Reading a minibinder interface on an archaeal PIN domain protein

The target, a ribonuclease PIN domain-containing protein from a Candidatus Diapherotrites archaeon, has this sequence: MHYILDSAVFINASSFPFLSKNTYLMTSYCEAEVKEMTAKLRLEAAFHEGKLSITDPCPASIQVARSLILKHGDKRLSEADESVLALALEIVDRGDKVIVCTDDYSLQNLLKWRNIPFQGILQKGITKKRSFAKPPKTRQKK

The starting binder is a helical protein of 93 residues: NEEELERIVEEAMKQVDELDESGLPEPKSRKALREYARDFSAEELKEQAKAVRELYKEQVKAGASESTLKMLRYTVKVLKEEYKKQKRKEARQ

The site is a mostly helical stretch of the target from Met37 to Glu49. The binder's second helix meets target Met37, its third and fourth helices gather around target Leu41, and binder Ser65 and Thr68 hydrogen bond to target Glu49. All structures and effects here come from computational prediction, and none has been measured. Every change is to the binder, and each variant is built on and compared with the baseline, the best design up to that point.

How would Glu58→Ser change the binder's engagement with the target? It weakens predicted engagement. Glu58, in the third helix, only grazes target Ser14 and Arg42, yet the serine variant has no reliable modelled pose. A long acidic side chain may offer the arginine an attraction that short, neutral serine cannot.

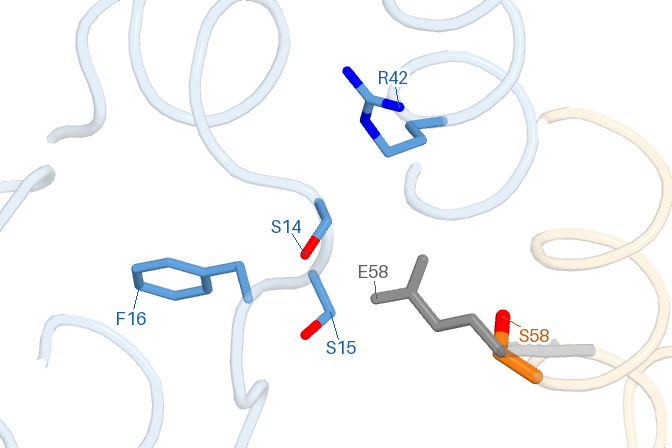
Glu58→Ser near target Ser14 and Arg42, with the old side chain gray, the new one orange and target residues blue. Throughout, dashed lines are the polar contacts of just the one model drawn; the text counts only contacts that most of the models share.

Is Gln48→Tyr/Leu79→Tyr harmful or helpful? Harmful, the prediction suggests. Gln48 in the third helix and Leu79 in the fourth both rest against target Met37, and with tyrosines there the binder cannot be placed with confidence. Two large rings may crowd the methionine, though either alone could be responsible.

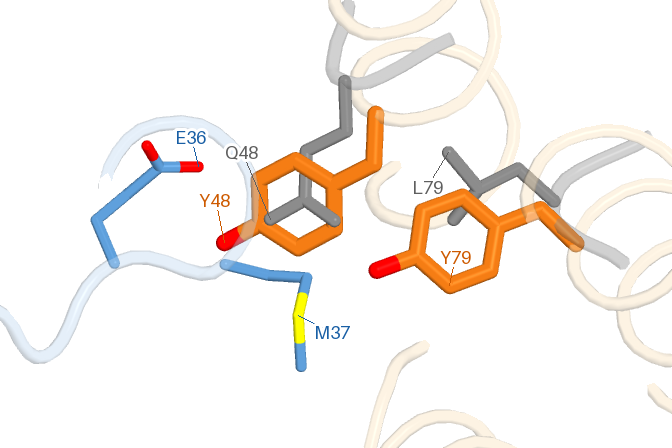
Gln48→Tyr/Leu79→Tyr beside target Glu36 and Met37.

Is the Tyr36→Met/Leu55→Gln/Gln59→Asp variant worse at binding than the baseline? Yes, it is predicted to be far worse. In the baseline, Tyr36 in the second helix packs against target Met37 and hydrogen bonds to its backbone. In the third helix, Leu55 covers target Leu41 and Arg42, while Gln59 brushes target Ala45. No dependable pose emerges for the variant, which removes a ring, makes a greasy contact polar and adds a charge all at once.

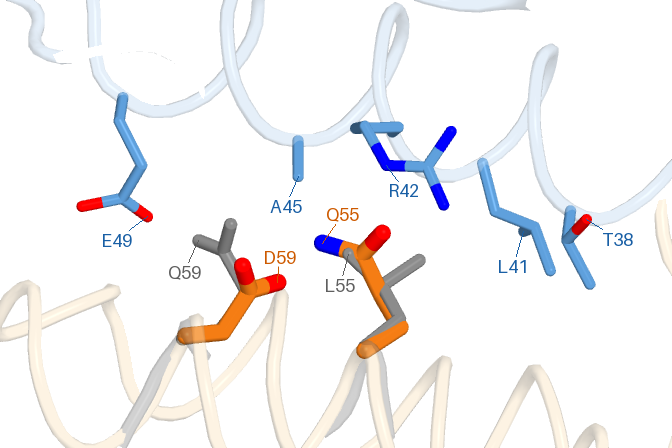
Leu55→Gln and Gln59→Asp laid onto the baseline pose, near target Thr38, Leu41, Arg42 and Ala45.

Is it true that Lys28→Phe would leave binding unaffected? No, predicted binding rises. The lysine, in a loop, has no steady contact with the target, whereas phenylalanine lies against target Met37, Lys40, Leu41 and Glu44. Even charged residues have nonpolar stems, and the ring probably gains by covering these along with the methionine and leucine. The pose shifts: binder Pro25 reaches target Glu44, binder Met71 reaches target Leu41, and binder Thr75 replaces Leu79 against target Met37. This variant becomes the baseline.

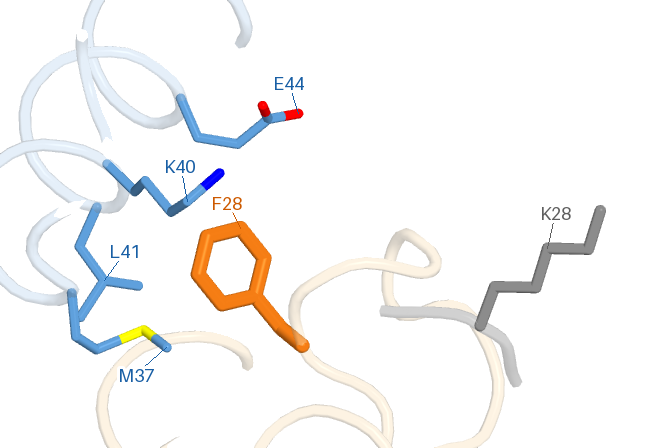
Lys28→Phe among target Met37, Lys40, Leu41 and Glu44, with the old binder laid onto the variant's pose.

Would you expect Gln48→Ala/Gln59→Glu to help engagement? No, it should hinder it, by the prediction. Gln48 now only skims target Glu36 and Thr38. The alanine meets target Phe132, as do binder Tyr36 and Phe40, while position 59 stays marginal at target Ala45. Binder Pro25 loses target Glu44. The contacts do not clearly explain the decline, but added ones evidently guarantee nothing.

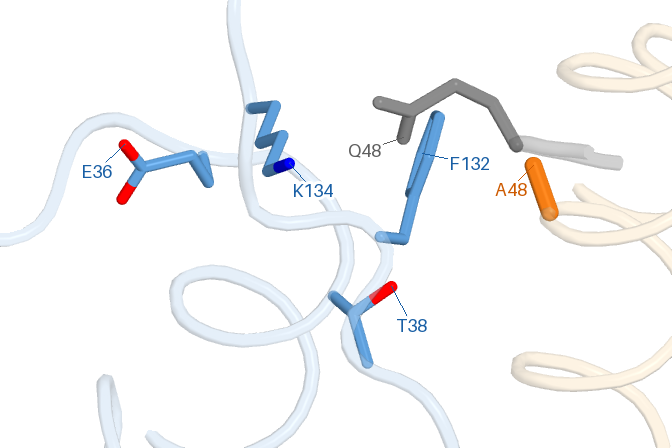
Gln48→Ala near target Glu36, Thr38 and Phe132.

What would Gln59→Met/Leu72→Lys do to engagement? It greatly weakens it in the model, leaving no trustworthy pose. Gln59 hardly reaches target Ala45, but Leu72, in the fourth helix, sits against target Leu41. Putting a charge into that hydrophobic contact is the likelier cause, although the pair is not separated.

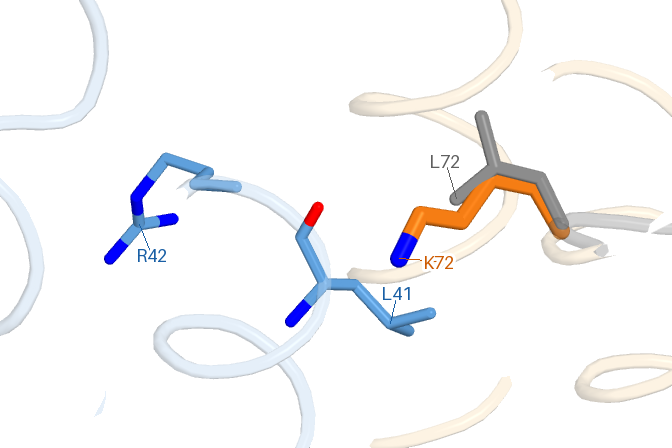
Leu72→Lys laid onto the baseline pose beside target Leu41 and Arg42.

Is Ala64→Gln/Ser65→Asn harmful or helpful? Very harmful, as computed. Both lie in the loop before the fourth helix. Position 64 still leans on target Glu49, and Asn65 still hydrogen bonds to it, but the backbone hydrogen bond made by Ser65 disappears. Binder Tyr36 also loses its bond to the backbone of target Met37, while binder Leu55 gains target Thr38. The loop may need small residues to present its backbone to the glutamate.

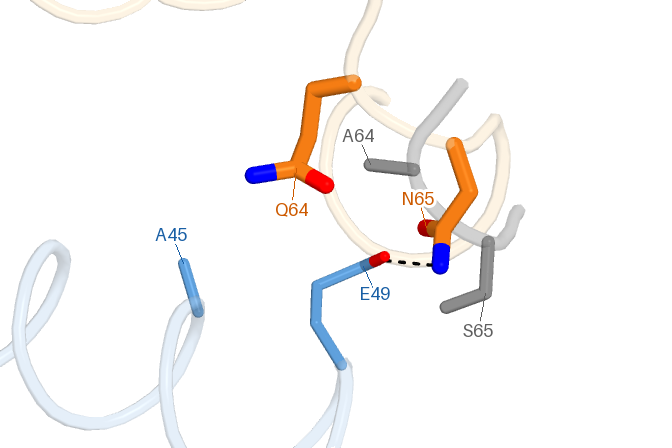
Ala64→Gln/Ser65→Asn beside target Ala45 and Glu49.

Does the Pro27→Ser/Phe28→Tyr/Ser65→Ala variant bind worse than the baseline? Yes, far worse in the prediction, and its placement is uncertain. Pro27 only glances off target Met37 but may stiffen its loop. Tyrosine adds a hydroxyl to the ring covering target Met37, Lys40, Leu41 and Glu44, and Ala65 lacks the hydroxyl that bonds to target Glu49. Any of these could contribute.

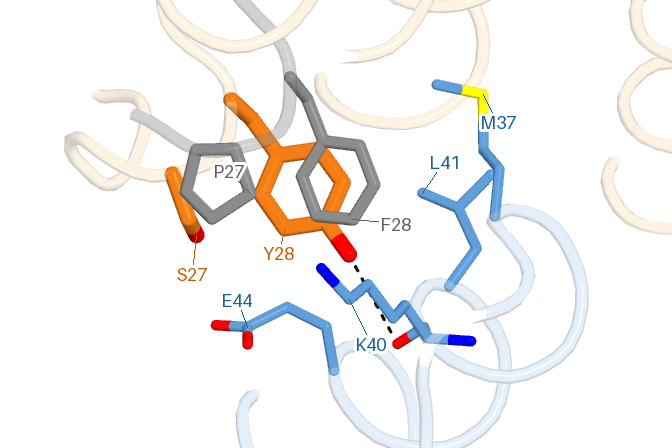
Pro27→Ser and Phe28→Tyr near target Met37, Lys40, Leu41 and Glu44.

Is it true that Gln48→Glu/Ala64→Glu would leave binding unaffected? No, predicted binding drops sharply. Position 48 remains peripheral, now just reaching target Met37. Where Ala64 nestled against target Glu49, Glu64 brings a like charge close to it. That repulsion plausibly outweighs a new salt bridge from Glu64 to target Lys51. The pose also moves, bringing binder Leu55 to target Thr38 and letting binder Ser67 hydrogen bond to target His48.

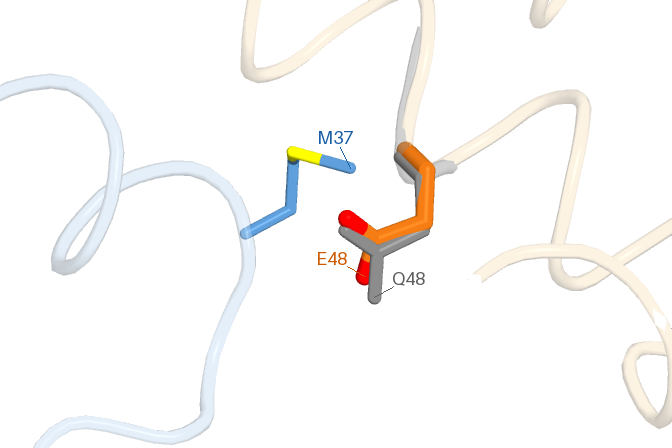
Gln48→Glu near target Met37, with the old binder laid onto the variant's pose.

Would you expect Ala51→Val/Leu55→Tyr/Gln59→Lys to help? No, it is predicted to hinder engagement severely, with no credible pose. These residues line the third helix, where Ala51 touches target Phe132, Leu55 lies on target Leu41 and Arg42, and Gln59 grazes target Ala45. Extra bulk at 51 and 55 may hold the helix away from the target.

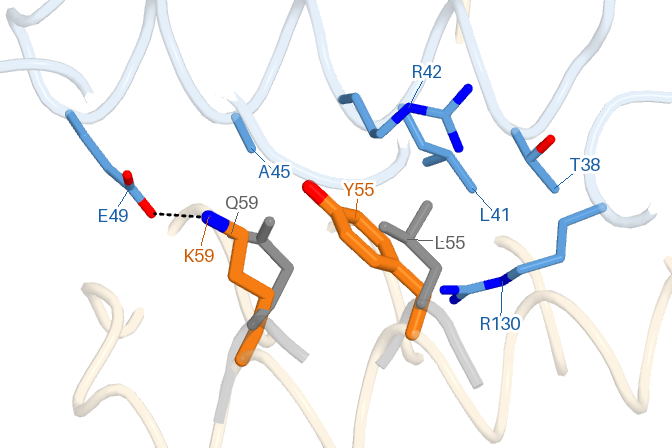
Leu55→Tyr and Gln59→Lys near target Thr38, Leu41, Arg42, Ala45 and Glu49.

How would Glu35→Asp/Tyr36→Phe/Leu55→Val change engagement? It strengthens modelled engagement. Position 35, in the second helix, gives up a faint contact with target Arg139. Phe36 stays on target Met37 without the tyrosine's hydrogen bond, so that bond appears dispensable. Val55 contacts target Thr38 and Arg42, where leucine contacted target Leu41 and Arg42. The binder resettles, with its Ser67 packing against and hydrogen bonding to target His48, and its Phe28 leaving target Met37. The fit may be snugger, but no single change can take the credit. All three enter the baseline.

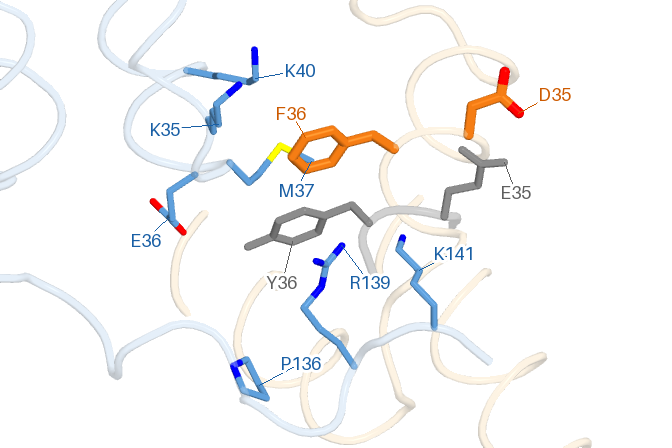
Glu35→Asp and Tyr36→Phe near target Met37, Lys40 and Arg139.

Is Thr68→His harmful or helpful? Strongly harmful, it appears from the model. Thr68, in the fourth helix, packs against target Ala45 and hydrogen bonds to target Glu49. Histidine can also form hydrogen bonds, but its ring is probably too large for this close approach, and no convincing pose remains.

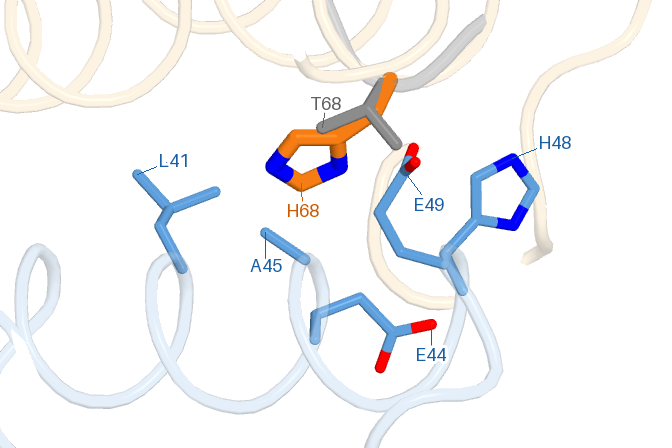
Thr68→His laid onto the baseline pose near target Ala45, His48 and Glu49.

Is the Val55→Ala variant a worse binder than the baseline? Yes, it is computed to be far worse. Valine fills the space against target Thr38 and Arg42, and with alanine the pose becomes unreliable. Removing two methyl groups likely leaves a gap, suggesting that this position needs moderate hydrophobic bulk.

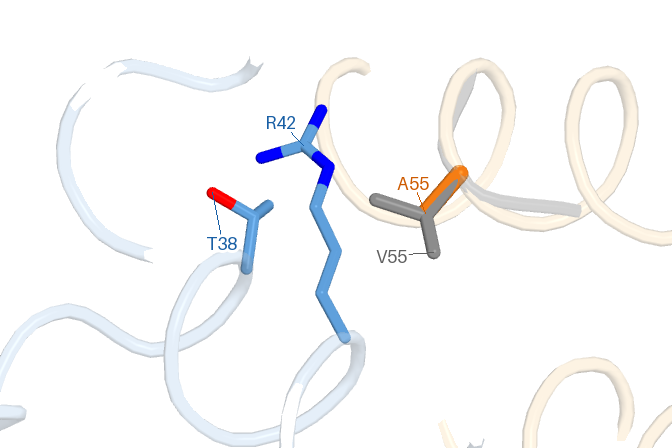
Val55→Ala laid onto the baseline pose beside target Thr38 and Arg42.

Is it true that Ala51→Val would leave binding unaffected? No, expected binding falls. Alanine only brushes target Thr38 and valine presses against it, but binder Val55, a helical turn away, loses target Arg42. The larger residue may act as a wedge, making one contact at the cost of another.

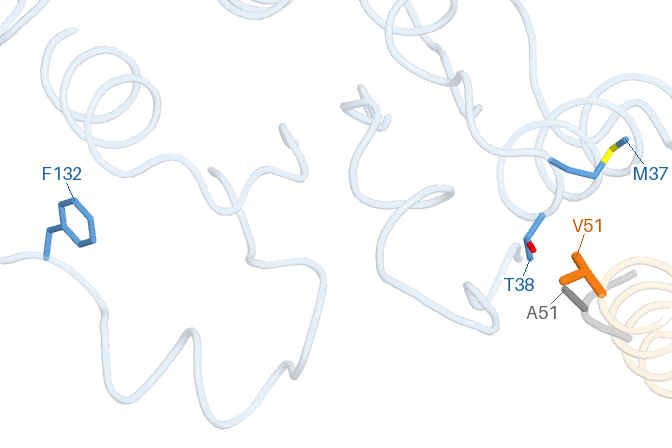
Ala51→Val near target Met37, Thr38 and Phe132.

Would you expect Phe36→Ile to help engagement? No, predicted engagement seems about the same. Isoleucine contacts target Met37 just as phenylalanine does, which suggests that a sizeable hydrophobic side chain suffices, with or without a ring. The baseline keeps Phe36.

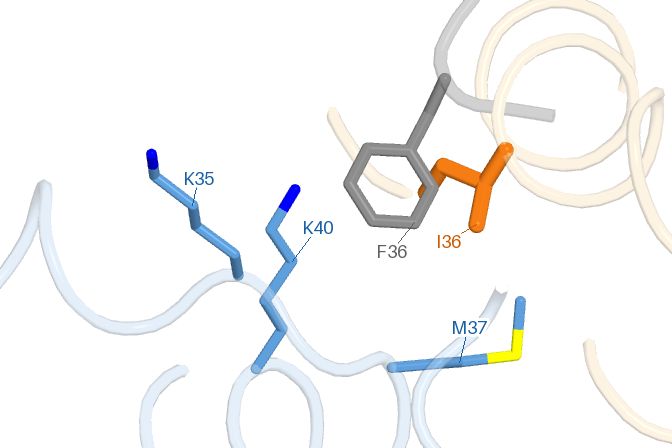
Phe36→Ile near target Lys35, Met37 and Lys40.

How would Met71→Phe/Thr75→Val alter engagement? It strengthens it in the prediction. In the fourth helix, Met71 spans target Leu41, Glu44 and Ala45, while Thr75 touches target Met37 and Leu41. After a shift in pose, both replacements concentrate on target Leu41, and binder Ser67 stops packing against target His48. A firm ring and a methyl in place of a hydroxyl may enclose the leucine better despite having fewer partners, though their separate effects are unknown. The pair joins the baseline.

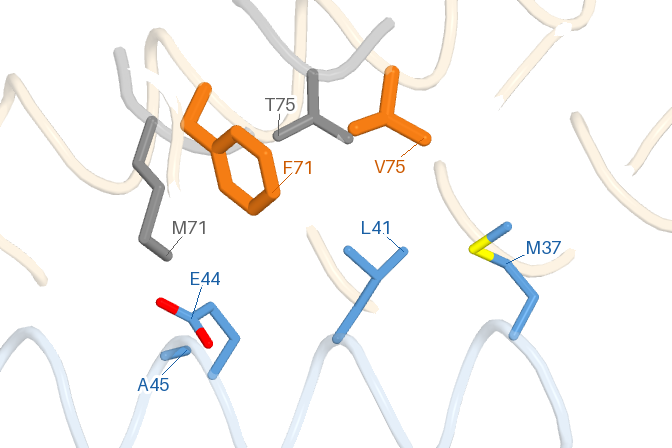
Met71→Phe/Thr75→Val near target Met37, Leu41, Glu44 and Ala45.

Is Ala12→Ser/Ser67→Glu harmful or helpful? Neither, as far as the model can tell. Position 12, in the first helix, has no steady target contact with either residue. Ser67, in the fourth helix, now only skims target His48, and glutamate makes no lasting contact, so little seems at stake. The baseline stands.

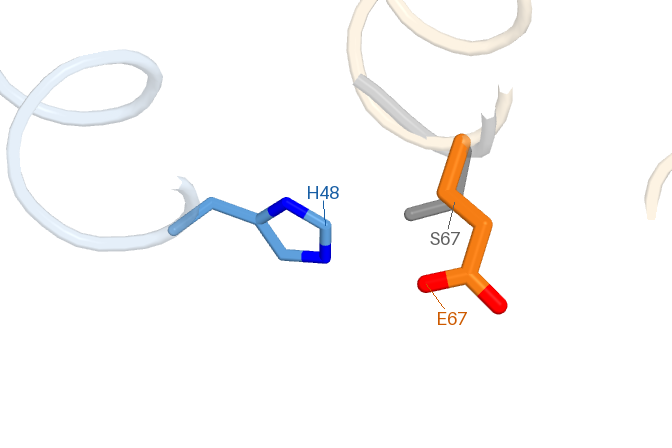
Ser67→Glu near target His48.

The best design carries Lys28→Phe/Glu35→Asp/Tyr36→Phe/Leu55→Val/Met71→Phe/Thr75→Val and is predicted to bind far better than the start, with a confidently modelled interface. Its sequence is: NEEELERIVEEAMKQVDELDESGLPEPFSRKALRDFARDFSAEELKEQAKAVREVYKEQVKAGASESTLKFLRYVVKVLKEEYKKQKRKEARQ

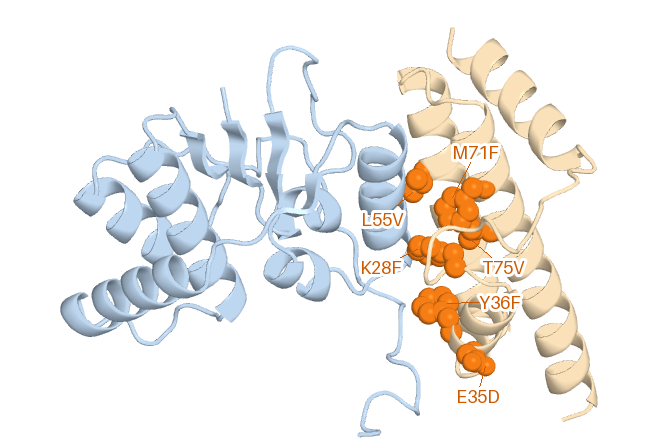
The final complex, with the target pale blue, the binder pale orange and side chains that differ from the start as orange spheres.

The predictions favor hydrophobic cover for target Met37 and Leu41. Binder Phe28 reaches both in the final model and is the only change that improves the design when tried alone. Binder Leu33 and a large nonpolar residue at 36 cover the methionine, while binder Val52, Phe71, Leu72 and Val75 surround the leucine. Beside target Thr38, the binder fares best with alanine at 51 and a medium hydrophobic residue such as valine at 55.

Around this core, the predictions favor compact side chains and complementary charges. Binder Ala64, Ser65 and Thr68 fit against target Glu49, the last two through hydrogen bonds, and Thr68 also bonds to target His48. Binder Glu58 forms a salt bridge with target Arg42. Near the target's C-terminus, binder Asp39, Phe40 and Glu44 contact target residues Phe132 to Lys134, though these three binder positions remain untested.

The predictions argue against more bulk at binder positions 51 and 68, alanine at 55 and serine at 58. Less certainly, since these come with other changes, they also disfavor a charge against target Leu41, an acid beside target Glu49, and larger residues at binder positions 64 and 65.